Client: My target is a phage tail assembly protein from Alphaproteobacteria, possibly a single domain of it: MDLDMIVPDQPADELRVTLRKPITLGSQTYADLLLREPTAAEWQQWHRLEGVDADIMAISVVSGVPRPVIERIGTRDLLTAARYIARFLA

My starting design is a 69-residue minibinder: SEEEEIEAKLAELNGEDQHIVKLMTRMLENGMSEETYLDMAQETAKEMAPEAGELLIQVLENHKRKKAQ

Here is the predicted structure of the unmutated complex.
């Protein structure tokens, strides 16, 4: 049994999501996302959005990565990032 | 209805699992293939409560029934 499966409702302090395909926007290449607990001010930026739009904005705000890049990540990476952020708002 | 049953089960999930079921339902409704959905559901269910993983599958079955009509 993996001991991580027993950890109660506390997410890790940060999560690095390595993108399966790096995304280039302009001169910048983004290969991973660094996520941590959102601040209240950050949450205010997406709390009125719904569905996938909310998750894209949340990931963009928390990671500091431009939204056009987040819109291009694979759905498996999107799920991983969205799940992590959601644990803080549960 | 099946939809009402799914909503009731969804409401009983912890917040993290509830969010993931909603997100994957949206992905399916927006055109994710059933094969890709199932692959992702089986993987993410390993990190969910058992009832949430079961609900992911019920969502797929309901989608297939609606599509067949």
């Amino acid at each position: 049994m993996d001991l991580d499966m027993i950890v109660p409702d506390q997410p890790a302090d940060e999560l690095r999501v390595t993108l399966r395909k790096p995304i280039t926007l302009g001169s910048q290449t983004y290969a991973d996302l660094l996520l941590r607990e959102p601040t209240a001010a950050e949450w205010q930026q997406w709390h009125r959005l719904e569905g996938v739009d909310a998750d894209i904005m949340a990931i963009s705000v928390v990671s500091g990565v431009p939204r056009p890049v987040i819109e291009r990540i694979g759905t498996r990476d999107l799920l991983t990032a969205a799940r992590y952020i959601a644990r803080f708002l549960a | 209805s099946e939809e009402e049953e799914i909503e009731a089960k969804l409401a009983e999930l912890n917040g993290e699992d509830q969010h993931i079921v909603k997100l994957m339902t949206r992905m399916l409704e927006n055109g994710m293939s059933e094969e890709t959905y199932l692959d992702m559901a089986q993987e993410t269910a390993k990190e969910m409560a058992p009832e949430a993983g079961e609900l992911l599958i019920q969502v797929l079955e309901n989608h297939k029934r609606k599509k067949a009509q």

What is the site like?

Consultant: It comprises the target's helical residues Val52, Asp55, Thr75, Arg76, Leu78, Leu79, Ala82, Arg83, Ala86 and Arg87, plus Gly51 and Ala90 in loops. All structures and binding outcomes here are computed predictions, not laboratory measurements.

Client: The first step is Thr44Gln, in the binder's helix 3. How well does it bind afterward?

Consultant: The starting design has no reliable placement on the target, so Thr44 has no assignable contacts. Predicted binding is about the same as before. The placement stays uncertain, and the start remains the incumbent, our best design so far.

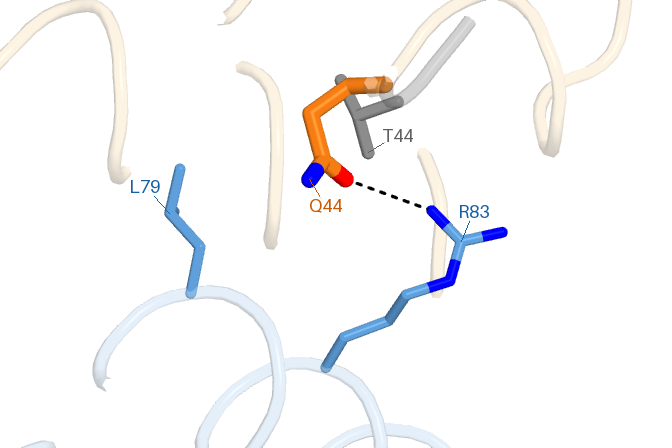
Thr44Gln is shown with target Leu79 and Arg83, the old side chain in gray, the new in orange and target residues in blue. The close-ups each come from a single predicted structure, whose polar contacts are dashed; the discussion ignores those that don't recur across predictions.

Client: In which direction does Met27Leu/Thr44Asn, in helices 2 and 3, push binding?

Consultant: Neither original residue has a dependable partner. The prediction moves downward. Both substitutions are dropped, and without a settled pose I cannot blame either one.

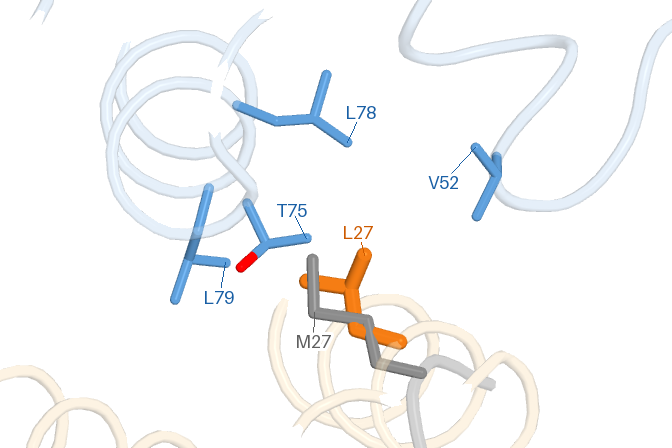
Met27Leu is shown with target Val52, Thr75, Leu78 and Leu79.

Client: Compared with the incumbent, has Met40Leu in helix 3 improved binding?

Consultant: Met40 likewise has no clear contacts. No, predicted binding has declined. The binder still lacks a convincing position, so contacts cannot explain the decline.

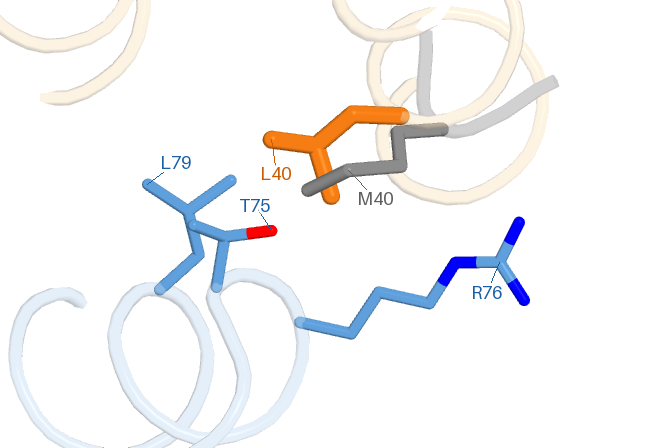
Met40Leu is shown with target Thr75, Arg76 and Leu79.

Client: Does Gly15Ala, in helix 2, improve binding?

Consultant: What Gly15 touches is uncertain. No, the substitution makes modelled binding worse. Alanine generally suits helices better than glycine, but no trustworthy interface emerges here.

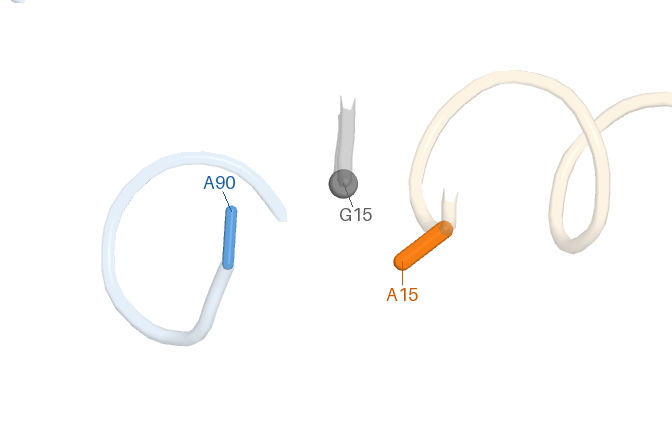
Gly15Ala is shown with target Ala90.

Client: Does His19Asn, also in helix 2, make a weaker binder?

Consultant: His19 has no established partner in the incumbent. Yes, a weaker binder is predicted. The smaller amide leaves the docking unresolved, and the reason is unclear.

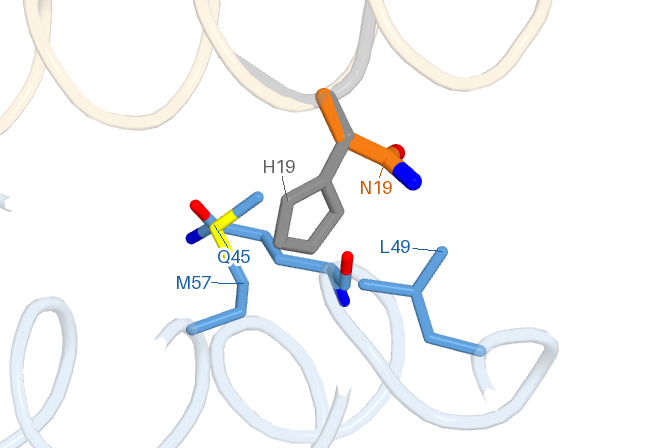
His19Asn is shown with target Gln45, Leu49 and Met57, the old binder laid onto the new pose.

Client: How well does the design bind after Thr44Met?

Consultant: Thr44's contacts remain undefined. Less well than before, by prediction. A longer, nonpolar side chain does not settle the pose, and we keep the starting sequence.

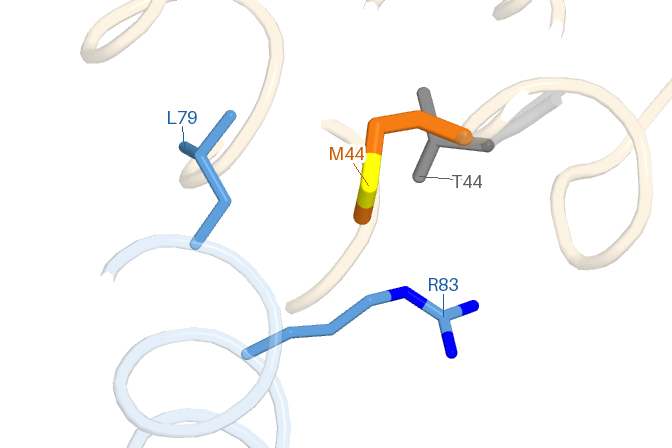
Thr44Met is shown with target Leu79 and Arg83.

Client: Which way does Glu16Thr/Thr44Gln, in helices 2 and 3, push binding?

Consultant: Neither old residue can be placed against the target. Predicted binding goes up, and this pair becomes the incumbent. There is now a defined interface: binder Thr16 rests against target Arg87, while binder Gln44 lies against target Leu79 and hydrogen-bonds to Arg83.

Thr44Gln alone is neutral, so Glu16Thr appears to make the difference, though it may need Gln44 alongside it. Perhaps compact threonine fits the arginine's hydrocarbon stem better than glutamate does.

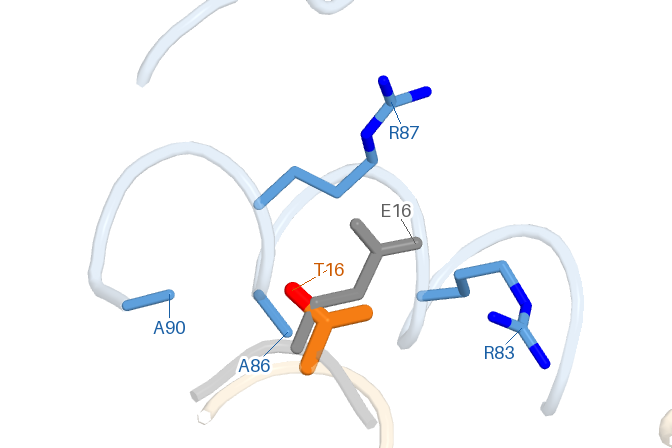
Glu16Thr is shown with target Arg83, Ala86, Arg87 and Ala90.

Client: Against that incumbent, has Ile20Phe in helix 2 improved binding?

Consultant: Ile20 sits against target Arg83. No, computed binding has declined sharply. The binder loses its reliable placement, suggesting that a rigid aromatic ring does not fit here. Isoleucine stays.

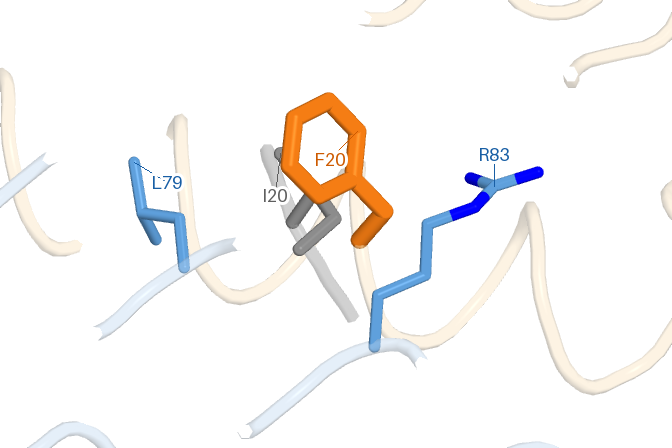
Ile20Phe is shown with target Leu79 and Arg83.

Client: Does Met27Leu as a single substitution improve binding?

Consultant: Met27 touches target Thr75, Leu78 and Leu79. Yes, the prediction improves, and leucine is carried forward. Leu27 keeps only the contact with target Thr75, so contacts alone do not explain the gain. Leucine is less flexible than methionine and may cost less to hold in place. Its earlier failure involves both a different background and Thr44Asn.

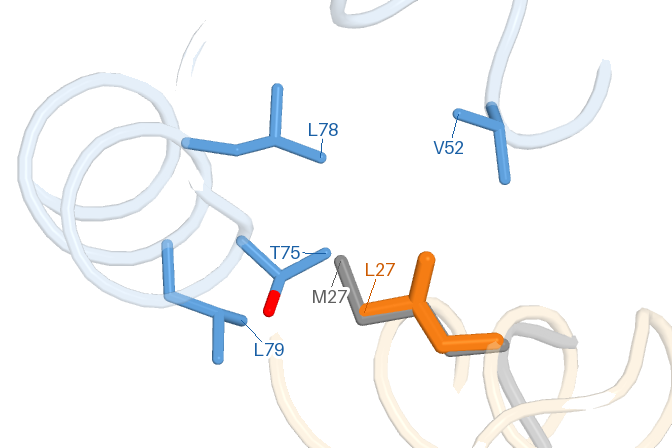
Met27Leu is shown with target Val52, Thr75, Leu78 and Leu79.

Client: Does Asn30Glu, in helix 2, weaken the binder?

Consultant: Asn30 only grazes target Val52. The variant is predicted to be no weaker, just equivalent, so the incumbent stands. Glu30 also just brushes that valine, while binder Leu27 shifts from target Thr75 to Val52. Position 30 is probably too peripheral for the added charge to matter.

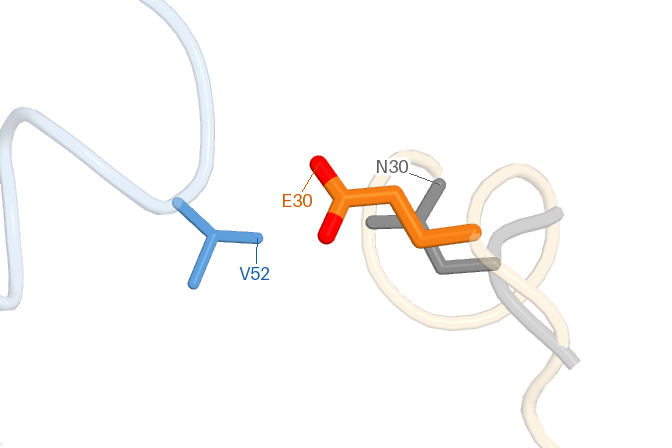
Asn30Glu is shown with target Val52.

Client: With Met40Leu on the present incumbent, how well does it bind?

Consultant: Met40 now lies against target Thr75, Arg76 and Leu79. Predicted binding is far better than before, making this the new incumbent. Leu40 retains the contacts with target Arg76 and Leu79. Elsewhere, binder Glu43 gains packing against target Arg76, and binder Leu27 moves from target Thr75 to Val52.

The shorter, branched side chain may let both helices seat more snugly. The same substitution hurts the starting design, so its benefit seems to depend on the substitutions already adopted.

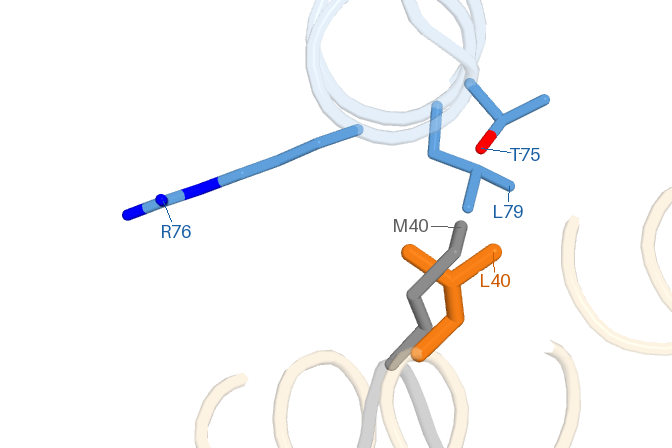
Met40Leu is shown with target Thr75, Arg76 and Leu79.

Client: In which direction does Gly15Ile push binding?

Consultant: Gly15 makes only glancing contact with target Ala90. Modelled binding goes down, so glycine stays. Ile15 does pack against that alanine, but an added contact need not help. Since Gly15Ala also fares worse, the binder may need glycine's backbone freedom here.

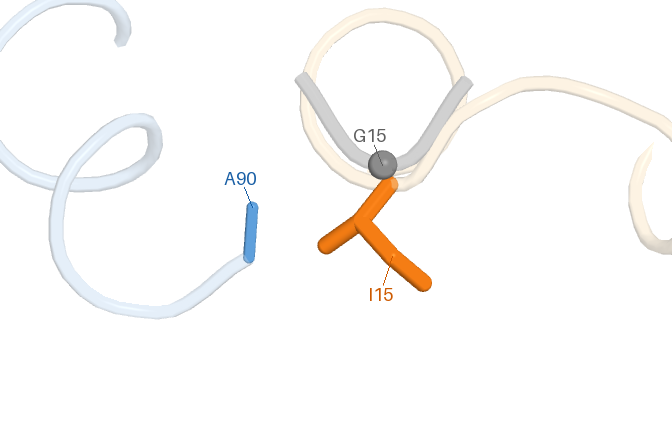
Gly15Ile is shown with target Ala90.

Client: Has Asp17Val/Met48Leu, in helix 2 and a loop respectively, improved on the incumbent?

Consultant: Asp17 forms a salt bridge with target Arg83, which Met48 scarcely reaches. No, predicted binding has fallen a long way, and both substitutions are discarded. Val17 has no stable target contact, and Leu48 remains marginal. A new salt bridge from binder Asp39 to target Arg76 does not compensate. Losing the charge pair with Arg83 is the likeliest cause, although neither substitution is tested alone.

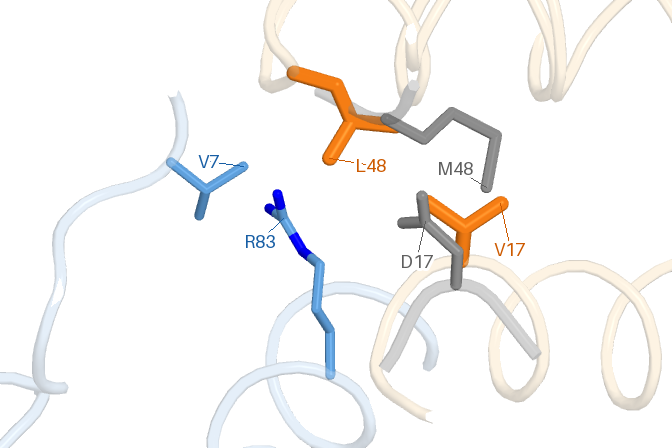
Asp17Val/Met48Leu is shown with target Val7 and Arg83.

Client: Does Ile20Trp improve binding?

Consultant: Ile20 now nestles against both Leu79 and Arg83 of the target. No, expected binding is far worse, and the pose becomes unreliable. Together with the phenylalanine result, this suggests a space that accommodates isoleucine but is too tight for aromatic rings.

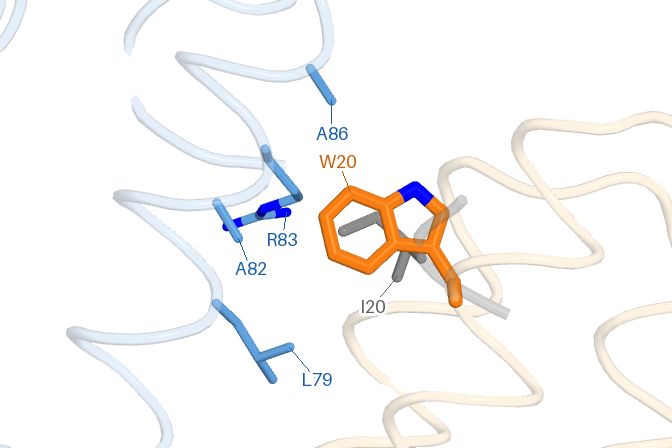
Ile20Trp is shown with target Leu79, Ala82, Arg83 and Ala86.

Client: Does Glu43Tyr, in helix 3, make a weaker binder?

Consultant: Glu43 both packs against target Arg76 and forms a salt bridge with it. Yes, the predicted binding is weaker, so glutamate stays. Tyr43 preserves the packing but loses the salt bridge, while binder Leu40 picks up target Thr75. The negative charge probably offers the arginine more than a neutral ring can.

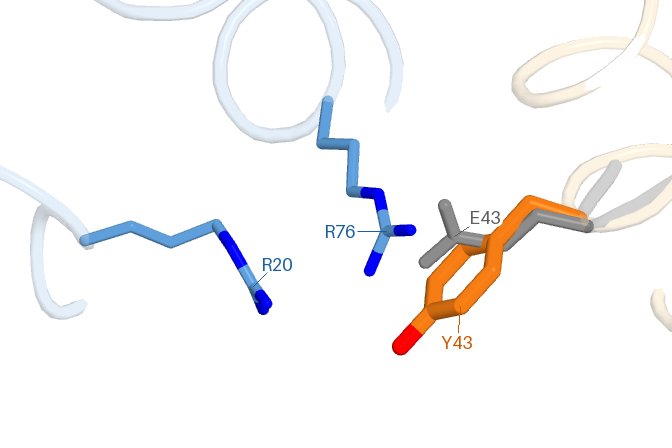
Glu43Tyr is shown with target Arg20 and Arg76.

Client: After His19Val, how well does the design bind?

Consultant: His19 hydrogen-bonds to target Asp55 and rests against Ala86. The variant is predicted to bind far less well and is rejected. Val19 keeps the alanine contact, but its side chain cannot hydrogen-bond. Binder Asp17 also loses its salt bridge to target Arg83, and binder Leu27 slips from target Val52 to Thr75. Binder Leu23 and Arg26 gain contacts with target Leu78 and Val52, respectively. I infer that histidine helps align helix 2. Asparagine's poorer showing in the starting design hints that polarity alone is not enough.

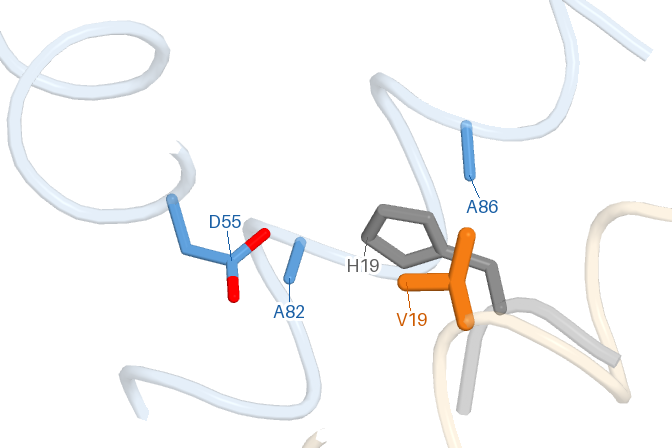
His19Val is shown with target Asp55, Ala82 and Ala86.

Client: Which design is best overall?

Consultant: The one carrying Glu16Thr/Met27Leu/Met40Leu/Thr44Gln: SEEEEIEAKLAELNGTDQHIVKLMTRLLENGMSEETYLDLAQEQAKEMAPEAGELLIQVLENHKRKKAQ

It is predicted to bind far better than the start, with a confidently modelled interface.

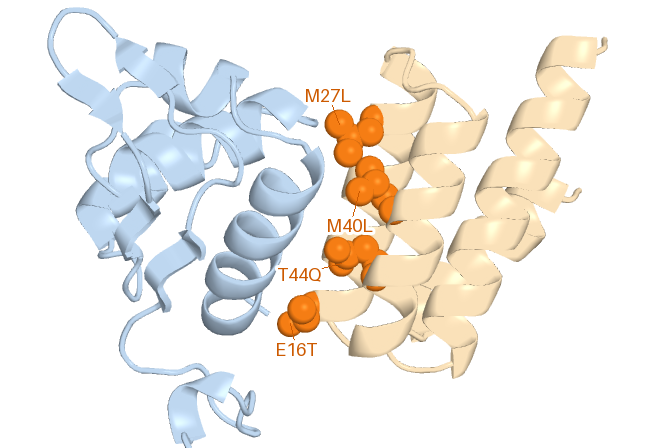
The final complex shows the target in pale blue and the binder in pale orange, with side chains that differ from the start as orange spheres.

Client: What does this target want from a binder?

Consultant: The predictions favor a nonpolar center bordered by polar partners. Binder Ile20, Leu23, Met24 and Leu40 gather around target Leu79. Binder Leu23 and Leu27 cover target Val52, while binder Arg26 and Met32 meet target Gly51 and Thr75, respectively. Once the pose is established, leucine is preferred to methionine at binder positions 27 and 40.

Around that center, target Arg83 takes salt bridges from binder Asp17 and Glu47 and a hydrogen bond from binder Gln44. Target Arg76 pairs with acidic binder Glu43, target Asp55 hydrogen-bonds with binder His19, and target Arg87 lies against compact binder Thr16.

On the binder, the predictions argue against aromatic bulk at position 20, replacing Gly15 or His19, and removing the charge at 43 or, less certainly, 17. They favor keeping these polar pairings over trading them for extra nonpolar contact.